# Reshaping a minibinder against a Geobacteraceae thioesterase

The target is a long-chain acyl-CoA thioesterase of the BFIT_BACH family from Geobacteraceae, possibly a single domain of it.

Target sequence: MNRDWTLIETLLPQDTNSAGNIFGGVLMSLMDKAAAITAWRYARCDMVTAGAEEIAFIRPVHVGEVVKVEARVVCTGRTSIDMAVMVEAEDVFTGQSYEAARGYFTMVALDKGGKPTEVPPWEPRTEEERRRCEASGERRARRRERK

Starting 94-residue minibinder: GKRVYRFSGMTLEIDEVSEVNAEELIEEVEEFVEEHEDDDDVEEVAKKLEKMLKKKGLNLKVKVRYMSIKFFLLVIKVVLIDYLRYLFELQYHR

The predicted pose of the binder on its target:
Amino acid sequence: MNRDWTLIETLLPQDTNSAGNIFGGVLMSLMDKAAAITAWRYARCDMVTAGAEEIAFIRPVHVGEVVKVEARVVCTGRTSIDMAVMVEAEDVFTGQSYEAARGYFTMVALDKGGKPTEVPPWEPRTEEERRRCEASGERRARRRERK
Amino acid sequence: GKRVYRFSGMTLEIDEVSEVNAEELIEEVEEFVEEHEDDDDVEEVAKKLEKMLKKKGLNLKVKVRYMSIKFFLLVIKVVLIDYLRYLFELQYHR
Repeated sequence: MNRDWTLIETLLPQDTNSAGNIFGGVLMSLMDKAAAITAWRYARCDMVTAGAEEIAFIRPVHVGEVVKVEARVVCTGRTSIDMAVMVEAEDVFTGQSYEAARGYFTMVALDKGGKPTEVPPWEPRTEEERRRCEASGERRARRRERK
Repeated sequence: GKRVYRFSGMTLEIDEVSEVNAEELIEEVEEFVEEHEDDDDVEEVAKKLEKMLKKKGLNLKVKVRYMSIKFFLLVIKVVLIDYLRYLFELQYHR
């Protein structure tokens, strides 16, 4: 039901380095925000970011471009929600857009006492969604084995 | 100048107090991240990082509500290395 969310932002000159490119930390904070809002809307409880994997900054984002950050649910564990996050940048004068960054975020749901709580199970609706959910579960399993 | 980064469960404030050796500090940050990968007390690790950076001319203030050590260290690596590369560019192009 509440499976995705998109943030749309314009960025300020102070968010850029000397070459006019947006700092990666600014993009990552927007990605985290989109993931948190999506998870909150999905499970209606407090959320914390447990981890992020496969973060890629693909192309620089420049001052004056519009940033669209889409986060969507990929899979759930018992108390966790796996999110795919993509950043798209658009030149407002030409209308050209491109993928600027992507990554996977794992959010953990918390109850009022600050302890992990169960989330509604997410069910894939297509074979493609099923494959992505299975890949997400494999990433979770590898994290636990590395303890 | 002073920069603020906001994440779910954490806020970072970073400011250059005195001129830093950006290239050297990047290496020190990477070593710090590797050294603390297995720690479990984010607040203690954050305080150690703040002290290390302050000695080098960089004021970092970390406020944590809830965060895993793995995500904390990832954020630190992304934010600090990017900021230090920016400082290096400013020093080089002056």

The target's site spans a helix running from Gly24 through Met28 and Asp32, a strand from Met47 to Ala52, and loops bearing Phe23 and Phe57. Every structure and outcome here is computed, and no affinity is measured. Each trial is compared with the parent sequence, the best design up to that point.

## Asp82→Glu

Q: Binder Asp82, in the third helix, rests on target Phe23 and hydrogen-bonds to the Gly24 backbone. Does Asp82→Glu favour or disfavour binding?

A: It is predicted to favour binding and enters the parent sequence. Glu82 keeps those contacts and also bonds to the target's Gly25 backbone. The extra methylene probably brings the carboxylate within better reach of the backbone amides.

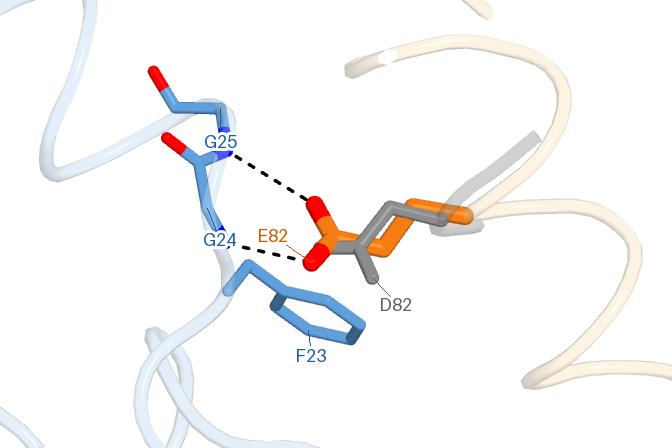
Asp82→Glu beside target Phe23, Gly24 and Gly25, with the old side chain gray, the new one orange and target residues blue. Here and below, any dashes link polar atoms that lie close in one sampled model; the text follows the consensus of the predictions, so the two can differ.

## Val79→Phe

Q: Binder Val79, in the same helix, only grazes target Gly25. Would Val79→Phe mature affinity?

A: No, predicted affinity erodes sharply. Phe79 settles against Gly25, but binder Tyr5 loses its contact there, suggesting that the ring crowds an occupied space.

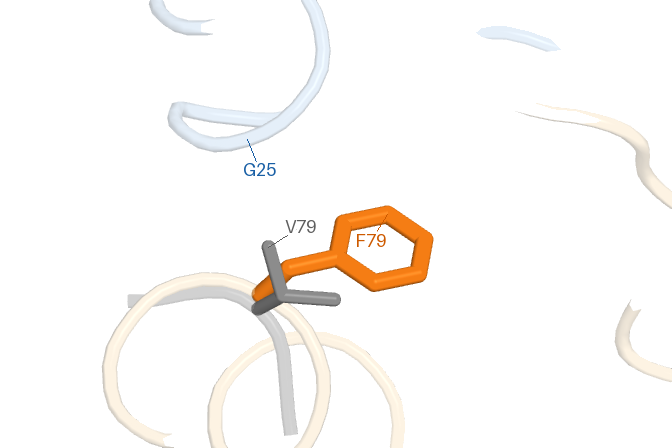
Val79→Phe beside target Gly25.

## Ser8→Ala + Gly9→Asn

Q: In a binder loop, Ser8 hydrogen-bonds to target Asp32 and the Thr49 backbone and touches Val48, which Gly9 just brushes. Can Ser8→Ala + Gly9→Asn out-bind the parent sequence?

A: Yes, by prediction it can, and both substitutions carry forward. Ala8 retains only its backbone bond to Asp32, while Asn9 bonds to the target's Met47 backbone and binder Ser68 to that of Thr49. The binder may sit better along the target strand, though neither substitution can be credited alone.

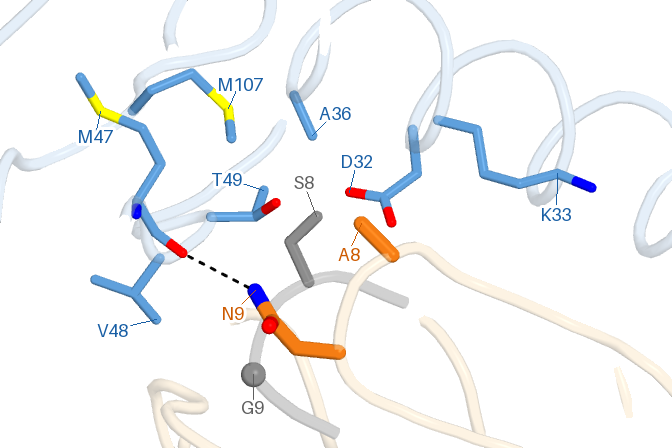
Ser8→Ala + Gly9→Asn near target Asp32, Met47, Val48 and Thr49.

## His93→Asn

Q: Binder His93, near the chain's end, has no lasting target contact. What is the verdict on His93→Asn?

A: Neutral in the model, so His93 stays. Asn93 is equally detached, which probably explains the indifference.

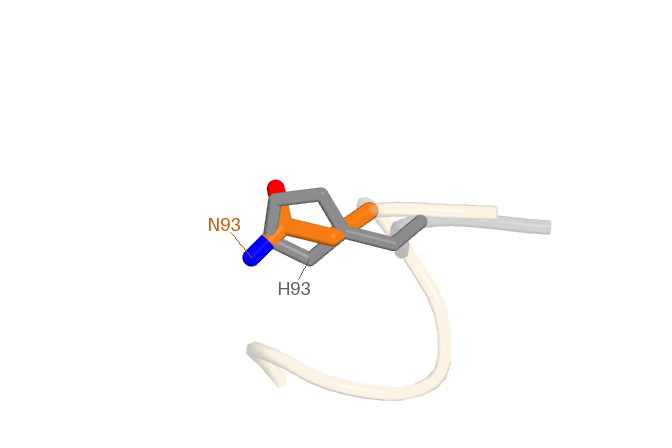
His93→Asn, with no target residue near enough to draw.

## Arg6→Asn

Q: Binder Arg6, on the first strand, skims target Ser29 and Lys33. Would Arg6→Asn compromise the binder's hold?

A: Unlikely; the predicted hold stays about the same, and Arg6 remains. Asn6 skims the same residues, so the positive charge seems unimportant.

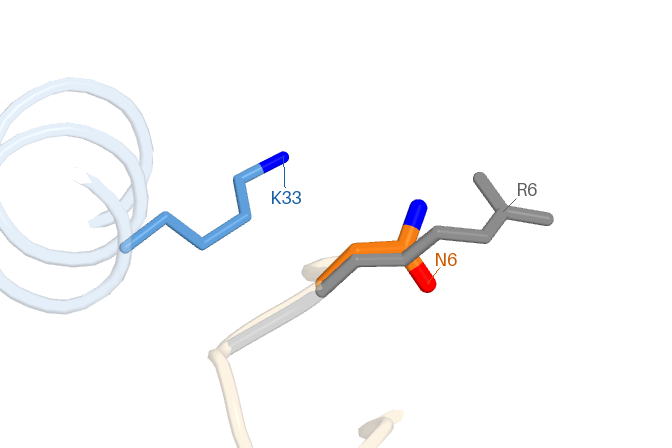
Arg6→Asn beside target Lys33.

## Glu89→Ser

Q: Binder Glu89, late in the third helix, hydrogen-bonds to target Ser18. Does Glu89→Ser favour or disfavour binding?

A: It is predicted to do neither and is set aside. Ser89 makes no steady contact. The lost bond may be worth little because water competes for such peripheral partners.

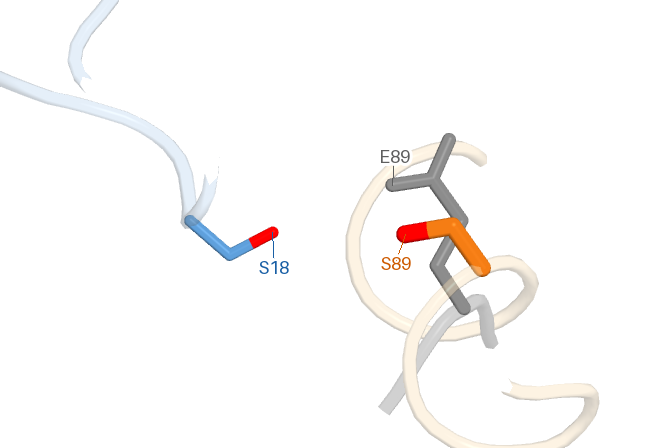
Glu89→Ser near target Ser18.

## Glu82→Phe

Q: Binder Glu82 lies on target Phe23 and bonds to the Gly24 and Gly25 backbone. Would Glu82→Phe be an affinity-maturing substitution?

A: No, it erodes predicted affinity, and Glu82 stays. The ring meets target Gly24 and Phe57 but gives up Phe23 and the hydrogen bonds. Nonpolar packing apparently cannot replace an acceptor for these amides.

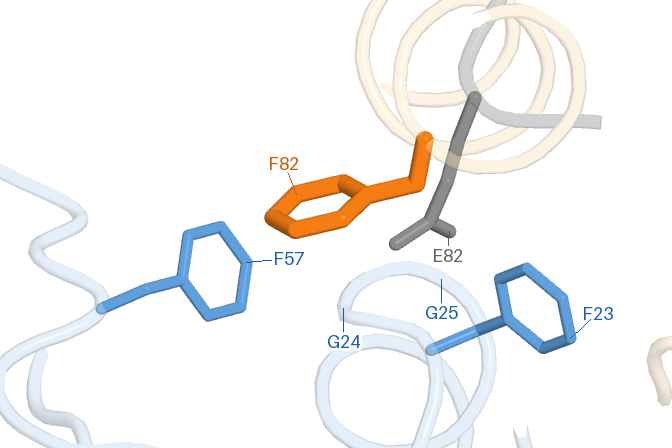
Glu82→Phe among target Phe23, Gly24, Gly25 and Phe57.

## Glu89→Gln

Q: Binder Glu89 still hydrogen-bonds to target Ser18. Can Glu89→Gln out-bind the parent sequence?

A: No, the prediction is a tie, and Glu89 remains. Glutamine keeps the length but loses the contact, again suggesting a dispensable bond.

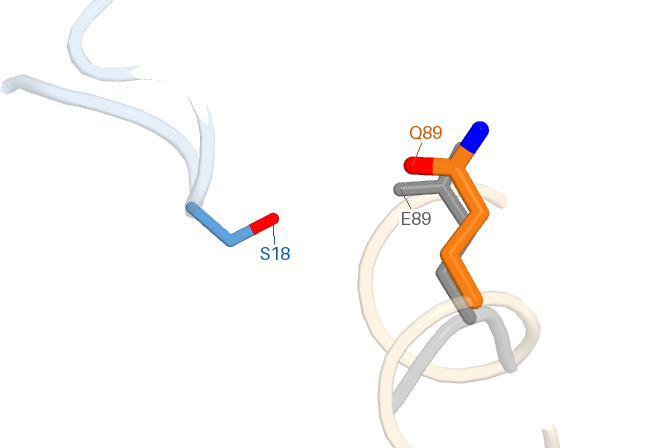
Glu89→Gln near target Ser18.

## Lys70→Met

Q: Binder Lys70, early in the third helix, sits near the similarly charged target Arg143. What is the verdict on Lys70→Met?

A: Neutral, as computed, so Lys70 stays. Met70 removes the charge and leans on Arg143. Any repulsion is probably mild, perhaps screened by solvent.

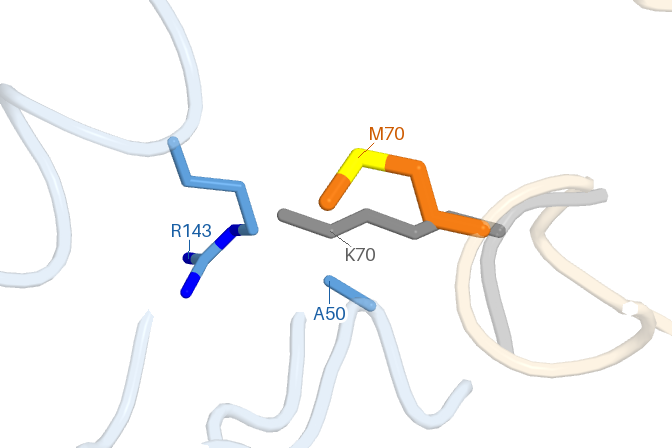
Lys70→Met near target Ala50 and Arg143.

## Ala8→Asn + Tyr86→His

Q: Binder Ala8 bonds through its backbone to target Asp32, while Tyr86 in the third helix covers target Asn17, Ser18 and Phe23. Would Ala8→Asn + Tyr86→His compromise the hold?

A: Yes, the modelled hold weakens, and both are dropped. His86 keeps the same partners. Asn8 adds bonds to Asp32 and touches target Ala36, but binder Asn9 lets go of target Met47, and binder Tyr66 of target Asp46. The loop may be displaced, although either substitution could be responsible.

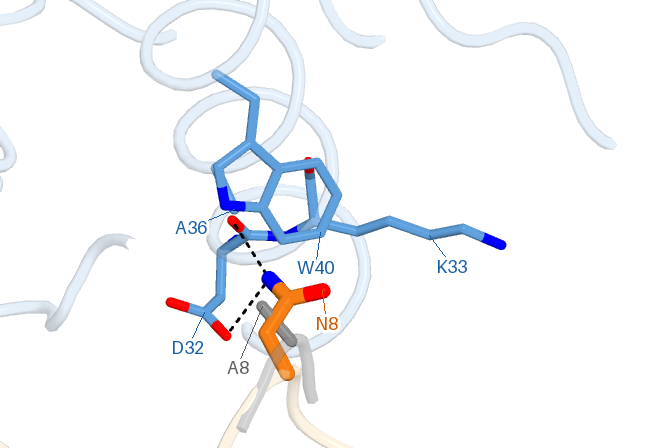
Ala8→Asn near target Asp32, Lys33, Ala36 and Trp40.

## Phe7→Asn

Q: Binder loop residue Phe7 lies across target Met28, Ser29 and Asp32. Does Phe7→Asn favour or disfavour binding?

A: It strongly disfavours predicted binding and is discarded. Asn7 hydrogen-bonds to Asp32 but leaves Met28 and Ser29, and binder Asn9 loses target Met47. The broad ring probably both covers the helix and positions the loop, which a small amide cannot do.

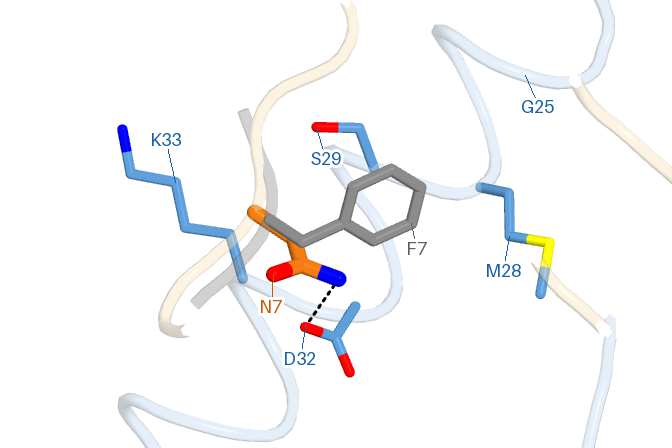
Phe7→Asn against target Met28, Ser29 and Asp32.

## Ser18→Gly + Met52→Phe

Q: Neither binder Ser18, in a loop, nor binder Met52, in the second helix, steadily touches the target. Would Ser18→Gly + Met52→Phe mature affinity?

A: No, predicted affinity stays flat, and neither is kept. Both replacements also stay off the interface, the likely reason.

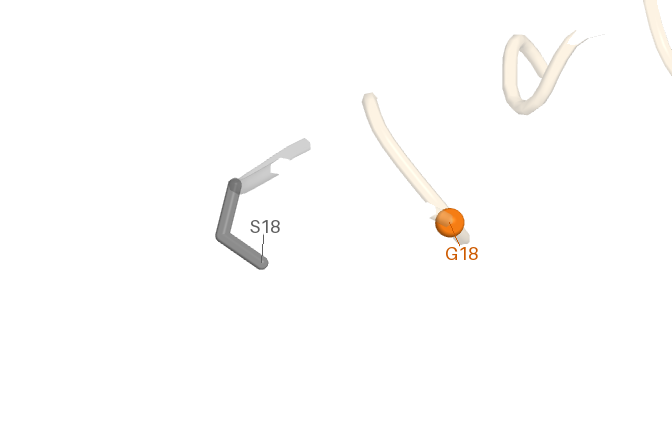
Ser18→Gly, with the old binder laid onto the new pose and no target residue near enough to draw.

## Arg3→Lys + Leu74→Val

Q: Binder Arg3, on the first strand, bonds to the target's Gln14 backbone and touches Phe23; Leu74, in the third helix, contacts target Met28 and Ala52. Can Arg3→Lys + Leu74→Val out-bind the parent sequence?

A: No, it ties in the model and is not adopted. Lys3 reproduces arginine's contacts, while the shorter Val74 hardly reaches its partners. The contacts do not explain why this thinner packing costs so little.

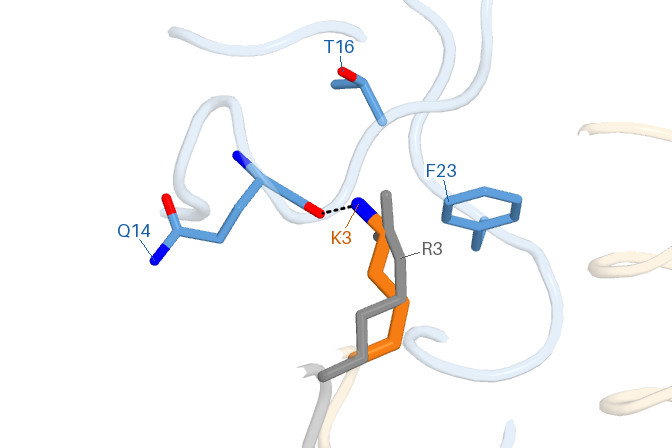
Arg3→Lys near target Gln14, Thr16 and Phe23.

## Val78→Phe

Q: Binder Val78, midway along the third helix, touches target Met28. What is the verdict on Val78→Phe?

A: Beneficial by prediction, and it joins the parent sequence. Phe78 spreads over target Gly24, Gly25, Met28 and Phe57. Lacking side chains, the glycines probably leave a hollow that the ring fills, outweighing the contacts binder Phe71 loses with Met28 and Leu74 with Ala52.

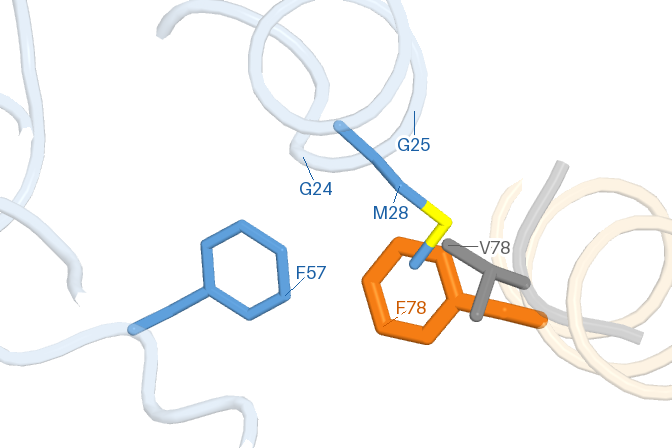
Val78→Phe among target Gly24, Gly25, Met28 and Phe57.

## Arg6→Asn alongside Phe78

Q: Binder Arg6 still only brushes target Ser29 and Lys33. With Phe78 present, would Arg6→Asn compromise the hold?

A: Unlikely; the computed hold is again about level, and Arg6 stays. Asn6 makes the same glancing contacts.

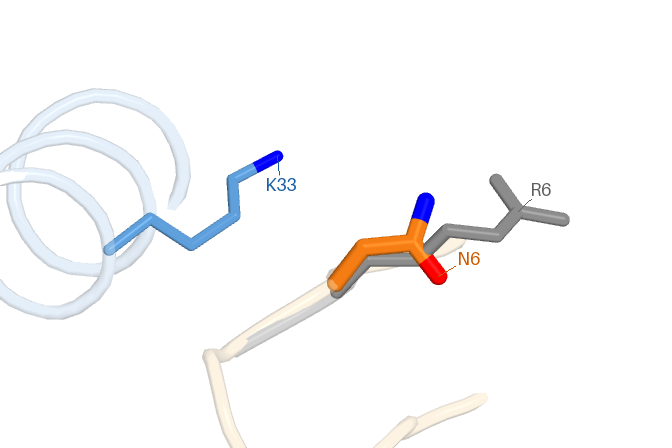
Arg6→Asn next to target Lys33.

## Arg6→Asn + Lys70→Asp

Q: Binder Arg6 grazes target Ser29 and Lys33, and binder Lys70 neighbours target Arg143. Does Arg6→Asn + Lys70→Asp favour or disfavour binding?

A: It is predicted to do neither, so the parent sequence stands. Asn6 behaves as before, and Asp70 forms a salt bridge with target Lys147. As with Met70, charge here seems to count for little.

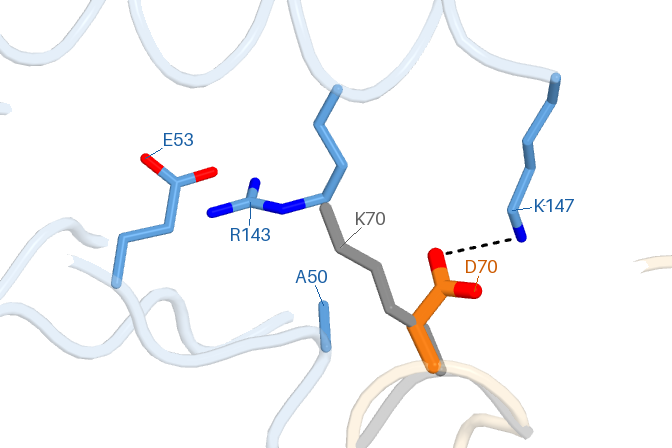
Lys70→Asp near target Arg143 and Lys147.

## The resulting design

The best design carries Ser8→Ala + Gly9→Asn + Val78→Phe + Asp82→Glu. It is predicted to bind far better than the start, with a confidently modelled interface.

Final sequence: GKRVYRFANMTLEIDEVSEVNAEELIEEVEEFVEEHEDDDDVEEVAKKLEKMLKKKGLNLKVKVRYMSIKFFLLVIKFVLIEYLRYLFELQYHR

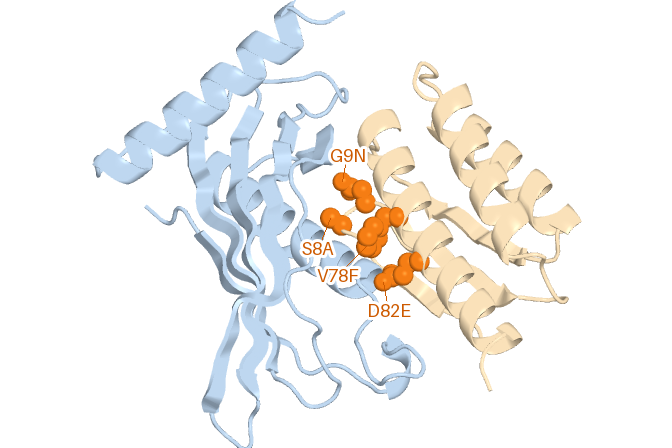
The final complex, with the target pale blue, the binder pale orange and side chains that differ from the start as orange spheres.

## What this target wants

The predictions favour aromatic cover for the target helix: binder Phe7 over Met28, Ser29 and Asp32, and Phe78 between the glycines, Met28 and Phe57. At binder position 82 they favour a long hydrogen-bond acceptor, glutamate, reaching the target's Gly24 and Gly25 backbone. Binder Ala8 and Asn9 are favoured as a pair.

Binder Tyr5, Arg65, Tyr66, Ser68 and Phe71 also line the modelled interface, but no trial tests their importance. Positions 6, 70, 89 and 93 tolerate the replacements tried without gain.

The predictions argue against a bulky ring at binder position 79 or 82, a small polar residue at 7, and the pairing of Asn8 with His86.